# Nanobody recognition of a cytoplasmic protein

A tryptophan on a helix marked the binding site of the target, a cytoplasmic protein (possibly just one domain of it). The site also included several helical phenylalanines, a short strand and an acidic loop. Every structure and outcome described here was computed, and none rests on a binding measurement.

Target sequence: MKDYMENVLPLGSVVRVNFDEKVEYVITTRGVLLDDETFYDYGGVLHPVGLTAESYKLFNHSDIVEVKFEGYKNKIETQFAAKFKVWRNEFVEKVIEKNKEEKEEQLVEG

Starting nanobody (VHH): QVQLQESGGGLVQAGGSLRLSCAASGGTSSIVIMAWFRQAPGKAREFAAGIRWKGGKTDYEDSVKGRFTISRDNAKNTMYLQMNSLKPEDTAVYYCAAATVFYFGAGTLEGSYDYWGKGTQVTVSS

The predicted pose of the binder on its target:
Amino acid sequence: MKDYMENVLPLGSVVRVNFDEKVEYVITTRGVLLDDETFYDYGGVLHPVGLTAESYKLFNHSDIVEVKFEGYKNKIETQFAAKFKVWRNEFVEKVIEKNKEEKEEQLVEG
Amino acid sequence: QVQLQESGGGLVQAGGSLRLSCAASGGTSSIVIMAWFRQAPGKAREFAAGIRWKGGKTDYEDSVKGRFTISRDNAKNTMYLQMNSLKPEDTAVYYCAAATVFYFGAGTLEGSYDYWGKGTQVTVSS
């Protein structure tokens, strides 16, 4: 909970995610709302290819299994991240419940 | 495929009020956020107010906060802008805008909105 709420990766961070273990994603977007109830922390593109029609993926911080590189930070990024954390709080309950349901589904299927 | 139509503009004396409406049609179930932008003569189009369509959270540009109220009626697919205590500097063409994806930090940027109305003129006389 606390780590999730305080941990916002900068643009340009390179991560590995639990749903696509063979590849790395570069974070290019923070905060995407597709539906008032469907929220993603991040959007990213395949490293090293970059943005193509098929390389863009939406995911949450809880999907990240490894941070390979942490992106550039300056005062502007620090201010953005602080505002983003506040805004994200209204979706924290929904994201946590969604992650819990996914883990339960994996255990049942497994 | 979303279509937006503004109405309710006109001429009003300073201190007066107007209510703008924006009726949405076509693919409206996918709308995530709607907003009012305004463009004064010779100036760039600027954000005035926005509303998250289902959640109802609102946001206002500082110069209109406390005077303008954005609201929605989801059953009618209509957004409203109640404008009170109007000033001559509020004179502008007011545009309704909608988007099917919302990006944090980008809600005041006109480029974040995919669908636009034709605009309605509001003129505030001194």
């Amino acid at each position: 909970m606390k780590d999730y709420m305080e941990n916002v990766l900068p643009l340009g961070s390179v991560v590995r995610v639990n749903f696509d273990e063979k590849v790395e994603y570069v974070i290019t977007t923070r905060g995407v709302l597709l539906d008032d109830e469907t929220f993603y922390d991040y959007g990213g593109v395949l490293h090293p290819v970059g943005l193509t029609a098929e390389s863009y993926k939406l995911f949450n911080h809880s999907d990240i299994v490894e941070v390979k590189f942490e992106g550039y930070k300056n005062k502007i990024e620090t201010q953005f991240a602080a505002k983003f954390k506040v805004w994200r709080n209204e979706f924290v309950e929904k994201v946590i419940e969604k992650n819990k349901e996914e883990k339960e589904e994996q255990l049942v299927e497994g | 495929q979303v279509q937006l139509q503004e109405s309710g503009g006109g001429l009003v004396q300073a201190g007066g009020s107007l209510r703008l409406s924006c009726a949405a049609s076509g693919g409206t179930s996918s709308i995530v956020i709607m907003a009012w932008f305004r463009q004064a003569p010779g100036k760039a189009r600027e954000f005035a107010a926005g509303i998250r369509w289902k959640g109802g959270k609102t946001d206002y540009e500082d110069s209109v906060k406390g005077r303008f109220t954005i609201s929605r009626d989801n059953a009618k697919n209509t957004m409203y802008l109640q404008m009170n205590s109007l000033k001559p500097e509020d004179t502008a063409v007011y545009y309704c805008a909608a988007a099917t994806v919302f990006y944090f930090g980008a809600g005041t940027l006109e480029g974040s909105y995919d669908y636009w109305g034709k605009g309605t003129q509001v003129t505030v006389s001194s």

Numbering runs sequentially along each chain, not by an antibody scheme, and all edits refer to the binder.

In the starting model, CDR3 residues Phe102 and Phe104 made backbone hydrogen bonds to target Leu33 and Gly31, respectively, and both touched target Trp87. Binder Val32, Val101 and Tyr103 lay along the target strand. In CDR2, Lys54 met target Asp36, while Arg52 and Lys57 formed salt bridges with target Glu90.

1. The first round combined p.Gly55Ser and p.Glu110Pro, and the variant scored above the starting design. In CDR2, Ser55 grazed target Glu37 and Glu90, where glycine had made no lasting contact. CDR3 position 110 stayed off the interface. Binder Lys54 shifted from target Asp36 to Glu37, and binder Ser30 reached target Asp35. A small loop adjustment may explain the gain, though neither edit was isolated. Both were kept.

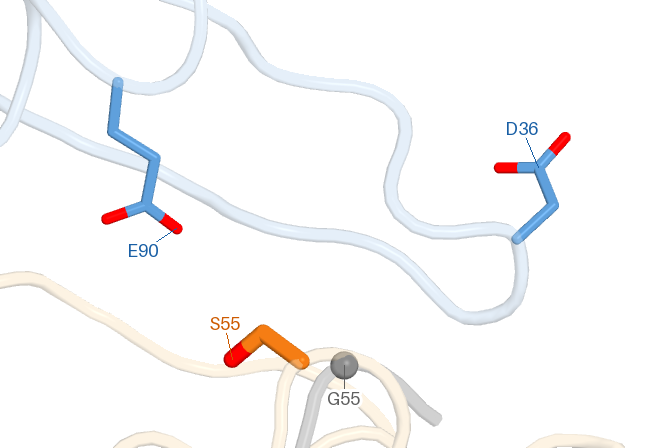
The p.Gly55Ser edit is shown near target Asp36 and Glu90, with the old residue gray, the new one orange and target residues blue. Dashes in these pictures mark polar contacts in a single prediction; the discussion ignores those that don't recur across predictions.

2. With p.Arg52Phe, p.Phe102Tyr and p.Thr108Gly, predicted affinity increased. Position 52 exchanged its salt bridge to target Glu90 for nonpolar contact with target Leu33. Tyr102 preserved the contacts of phenylalanine, and CDR3 position 108 had no partner before or after. Covering the leucine with a ring was a plausible source of the gain, and all three edits were carried forward.

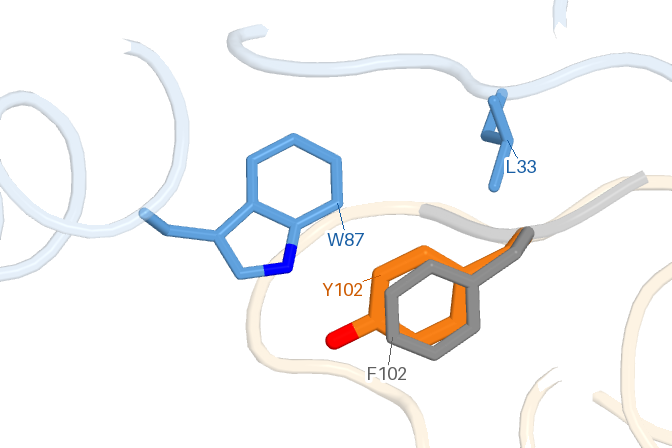
The p.Phe102Tyr edit is shown with target Leu33 and Trp87.

3. The pair p.Tyr102Phe and p.Phe104Val scored far below the best design so far and was dropped. Contacts at position 102 did not change. Phe104 had nestled among target Gly31, Phe80, Lys83, Phe84 and Trp87. Valine kept the backbone hydrogen bond and found target Phe39, but lost Phe80 and Lys83, suggesting that it was too small for this aromatic pocket.

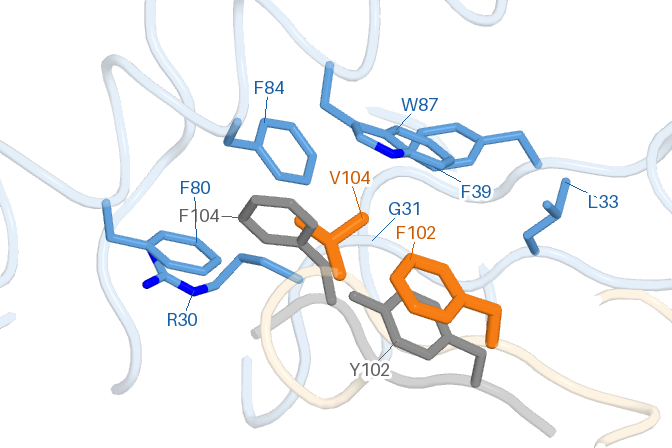
The edits p.Phe104Val and p.Tyr102Phe are shown among target Leu33, Phe39, Phe80, Phe84 and Trp87.

4. Three CDR3 edits, p.Thr100Tyr, p.Val101Trp and p.Phe104Glu, had a strongly negative predicted effect and were discarded. The variant could not be placed reliably, so its contacts were unknown. Thr100 had skimmed target Leu33 through Asp35, and Val101 had rested on target Leu34. Larger rings might have crowded that stretch, while glutamate would have been costly to bury in the aromatic pocket.

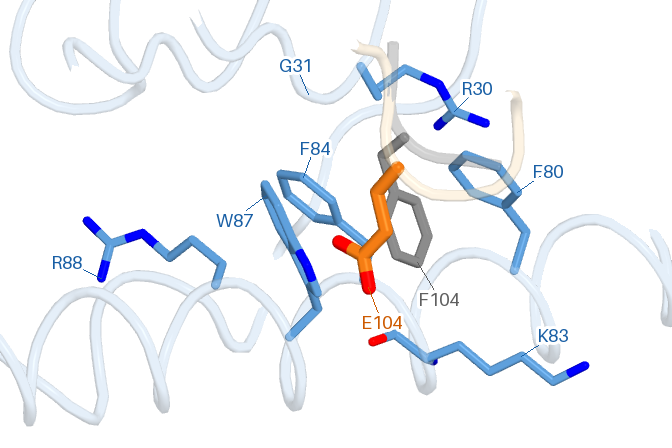
The p.Phe104Glu edit is laid onto the earlier design's pose beside target Phe80, Lys83, Phe84 and Trp87.

5. A variant carrying p.Ser55Pro and p.Phe104Leu underperformed in silico and was set aside. Pro55 lay more firmly against target Lys94 than serine had, while binder Lys54 left target Glu37 and approached the like charge of target Lys98. Leu104 kept most pocket contacts but lost target Lys83. Charge repulsion, a less completely filled pocket, or both could have been responsible.

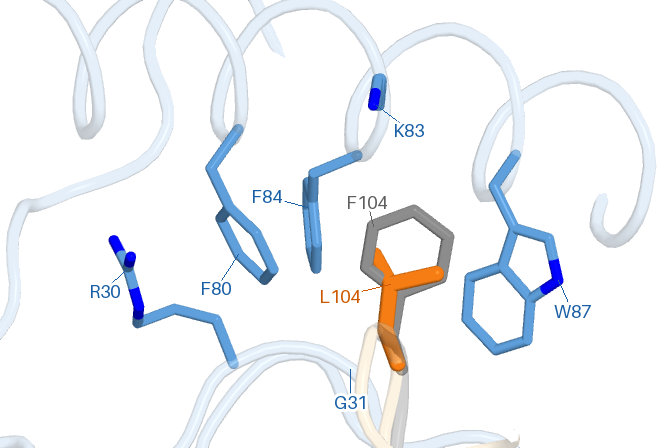
The p.Phe104Leu edit is shown with target Gly31, Phe80, Lys83, Phe84 and Trp87.

6. After p.Thr28Ser, p.Val32Tyr and p.Ala106Gly, the nanobody was predicted to bind far worse, and the edits were not kept. No dependable complex emerged. Thr28 in CDR1 and Ala106 in CDR3 had lacked stable contacts, whereas Val32 in CDR1 had fitted against target Leu33, Leu34 and Asp35. Tyrosine may have been too bulky there, although glycine could also have loosened CDR3.

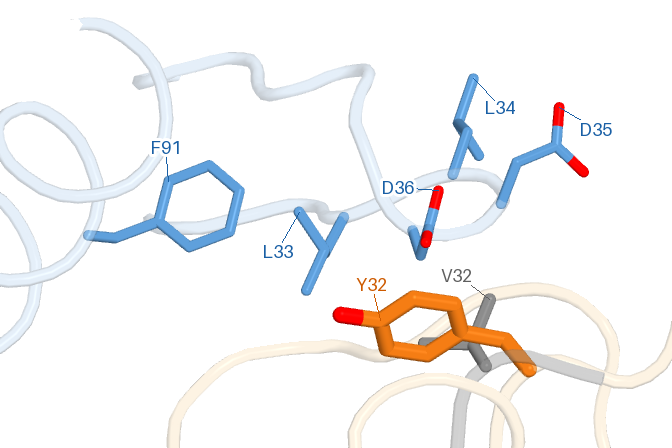
The p.Val32Tyr edit is shown beside target Leu33, Leu34 and Asp35.

7. Predicted affinity decreased sharply with p.Val32Phe and p.Tyr102Ser, which were also dropped. The binding geometry was again uncertain. A second aromatic replacement for Val32 was consistent with limited room beside the target strand. However, serine also removed the ring that had covered target Leu33 and Trp87, so the two effects could not be separated.

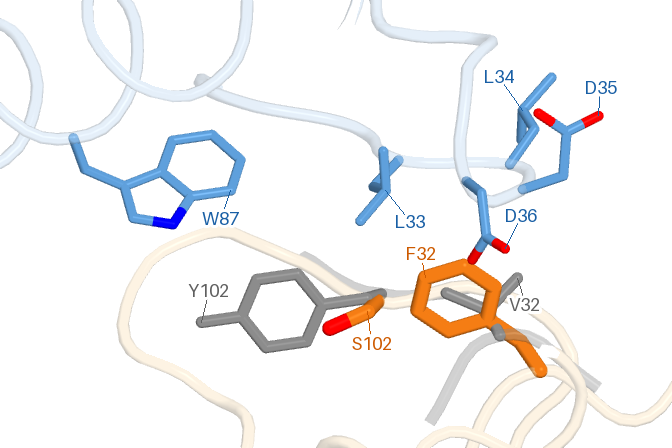
The edits p.Val32Phe and p.Tyr102Ser are shown with target Leu33, Leu34, Asp35 and Trp87.

8. The reversions p.Phe52Arg, p.Ser55Gly and p.Gly108Thr scored below the best design so far, which stood. Phe52 had leaned on target Leu33, but arginine only brushed Leu33, Trp87 and Phe91. Gly55 made marginal contacts, Thr108 made none, and binder Lys54 lost target Glu37. The result supported a preference for a nonpolar ring at position 52 without isolating it.

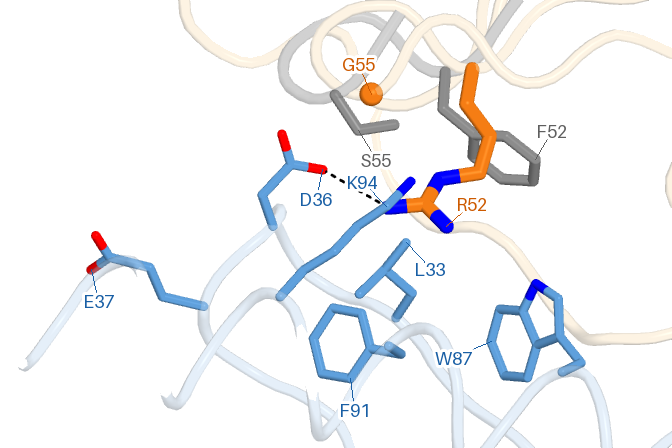
The edits p.Phe52Arg and p.Ser55Gly are shown near target Leu33, Glu37, Trp87, Phe91 and Lys94.

9. The combination of p.Ile31Leu and p.Lys57Tyr outperformed the best design so far in silico and replaced it. CDR1 position 31 had no persistent contact in either form. Position 57 gave up its salt bridge with target Glu90 and settled against target Phe91, which binder Phe52 also touched in this design. Exposed salt bridges often contribute little because water competes for both charges, so aromatic packing was probably the more useful interaction.

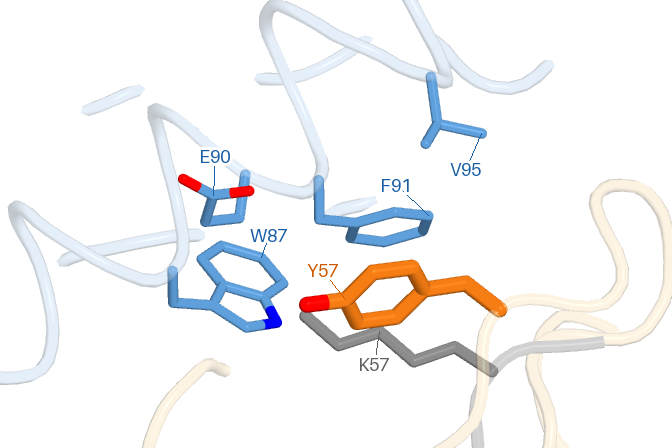
The p.Lys57Tyr edit is shown with target Trp87, Glu90, Phe91 and Val95.

10. For p.Ser30Asp with p.Tyr57Arg, the predicted effect was negative, and neither was retained. Arg57 restored a salt bridge to target Glu90, but binder positions 57 and 52 both lost target Phe91. In CDR1, Asp30 pressed a negative charge against target Asp35, which serine had only grazed. Both changes offered plausible penalties.

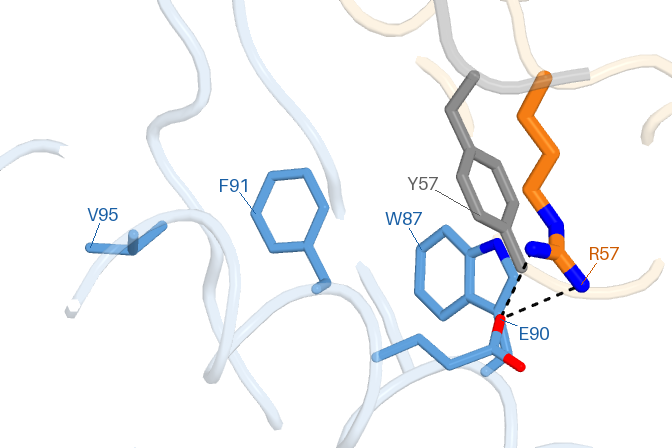
The p.Tyr57Arg edit is shown with target Trp87, Glu90, Phe91 and Val95.

11. This round paired p.Lys54Ser with p.Gly105Ile and scored far below the best design so far, which was retained. The model gave no trustworthy placement. Lys54 had hydrogen-bonded to the backbone of target Asp35 and lain against Glu37, a reach that serine probably could not match. Gly105 in CDR3 had just touched target Phe80, where isoleucine might have clashed or distorted the loop.

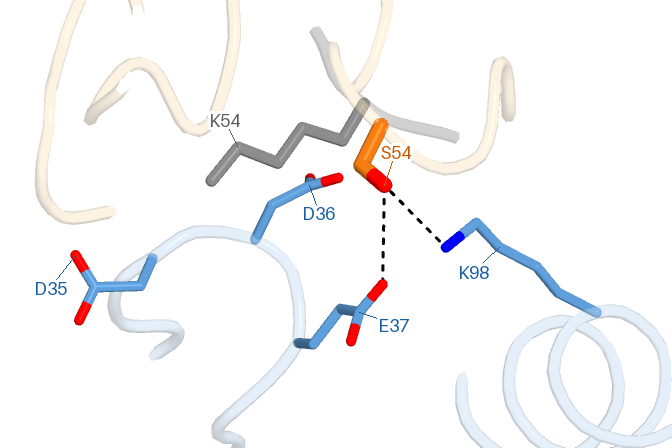
The p.Lys54Ser edit is shown near target Asp35, Asp36, Glu37 and Lys98.

12. The edits p.Ser30His and p.Tyr103His left predicted affinity about the same and were not adopted. His30 touched target Asp35 as lightly as serine had, and His103 covered target Thr29 and Val32 as tyrosine had. Binder Tyr57 additionally reached target Val95, with no net benefit. Both edited positions appeared to tolerate histidine.

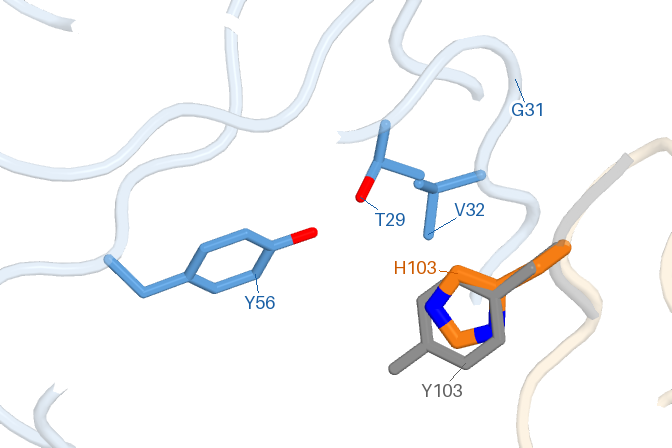
The p.Tyr103His edit is shown with target Thr29, Gly31, Val32 and Tyr56.

13. With p.Phe52Asn and p.Phe104Leu, the design underperformed by a wide margin in silico and was discarded. Asn52 kept target Phe91 but lost Leu33. Leu104 held its backbone hydrogen bond while trading target Phe80, Lys83 and Trp87 for Phe39 and Arg88. Closer contacts from binder Ser30 and Ser55 did not compensate. The loss exceeded that of round 5, which also carried Leu104, hinting that the ring at position 52 mattered too.

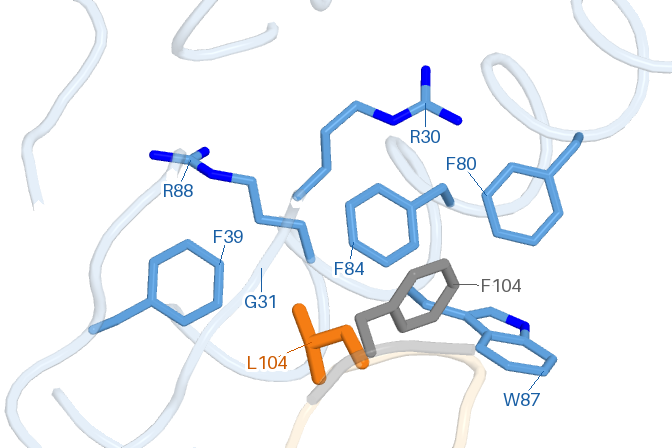
The p.Phe104Leu edit is shown among target Phe39, Phe80, Phe84, Trp87 and Arg88.

14. Together, p.Ser30Arg, p.Phe52Gln and p.Phe104Asp produced a large decrease in predicted affinity and were rejected. No reliable arrangement showed whether Arg30 could pair with target Asp35. Polar groups had replaced both the ring over target Leu33 and Phe91 and the ring in the pocket. As in round 4, an acid at position 104 was a likely liability.

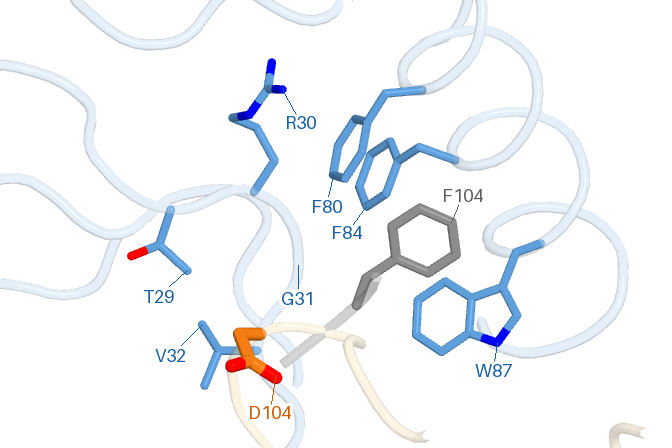
The p.Phe104Asp edit is laid onto the earlier design's pose beside target Gly31, Phe80, Phe84 and Trp87.

15. A variant with p.Phe52Arg and p.Tyr57Lys, restoring both starting residues, was predicted to bind worse and was not kept. Arg52 formed a salt bridge with target Glu90, and Lys57 lay against the same glutamate. Their former packing against target Leu33 and Phe91 was gone. This was the most direct evidence that the patch favored the aromatic pair over the basic pair.

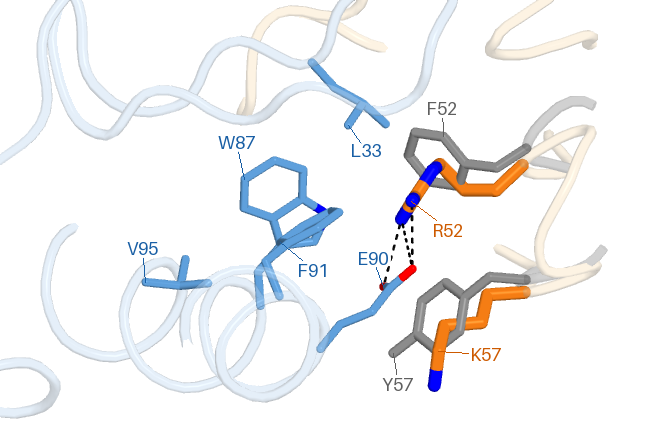
The edits p.Phe52Arg and p.Tyr57Lys are shown with target Leu33, Trp87, Glu90 and Phe91.

16. The set p.Phe52Arg, p.Tyr57Gly and p.Asp114Gly scored far below the best design so far and was dropped. Arg52 rested on target Trp87, close to the like charge of Lys94, and Gly57 made no lasting contact. CDR3 position 114 remained off the interface. Uncovering target Phe91 and adding repulsion could explain the loss, although an indirect effect of Gly114 was possible.

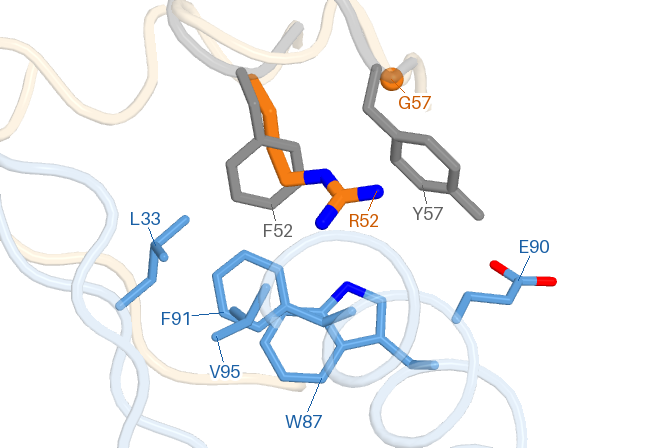
The edits p.Phe52Arg and p.Tyr57Gly are shown with target Leu33, Trp87, Glu90 and Phe91.

The overall best design came from round 9 and carried p.Ile31Leu, p.Arg52Phe, p.Gly55Ser, p.Lys57Tyr, p.Phe102Tyr, p.Thr108Gly and p.Glu110Pro. It scored far above the start, and its interface was predicted with confidence.

Final nanobody: QVQLQESGGGLVQAGGSLRLSCAASGGTSSLVIMAWFRQAPGKAREFAAGIFWKSGYTDYEDSVKGRFTISRDNAKNTMYLQMNSLKPEDTAVYYCAAATVYYFGAGGLPGSYDYWGKGTQVTVSS

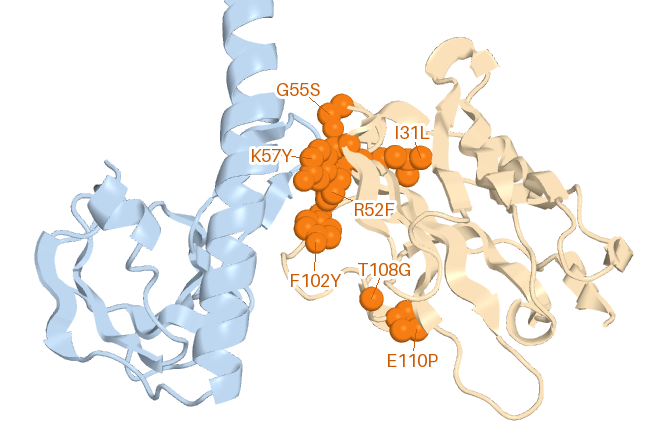
The final complex is shown with the target pale blue, the binder pale orange and side chains that differ from the start as orange spheres.

The predictions favored a binder whose CDR3 backbone paired with target Gly31 and Leu33, with phenylalanine at position 104 filling the aromatic pocket and a ring at 102 against target Trp87. In CDR2, they favored aromatic residues at 52 and 57 over target Leu33 and Phe91, with Lys54 reaching the acidic loop. Compact valines at binder positions 32 and 101 suited the strand, and position 103 accepted tyrosine or histidine.

Because edits came in groups, these preferences remained inferences. The predictions argued against smaller or acidic residues at binder position 104, bulky rings at 32, an acid at 30, and shortening Lys54 while enlarging Gly105. They also disfavored giving up aromatic packing for salt bridges to target Glu90.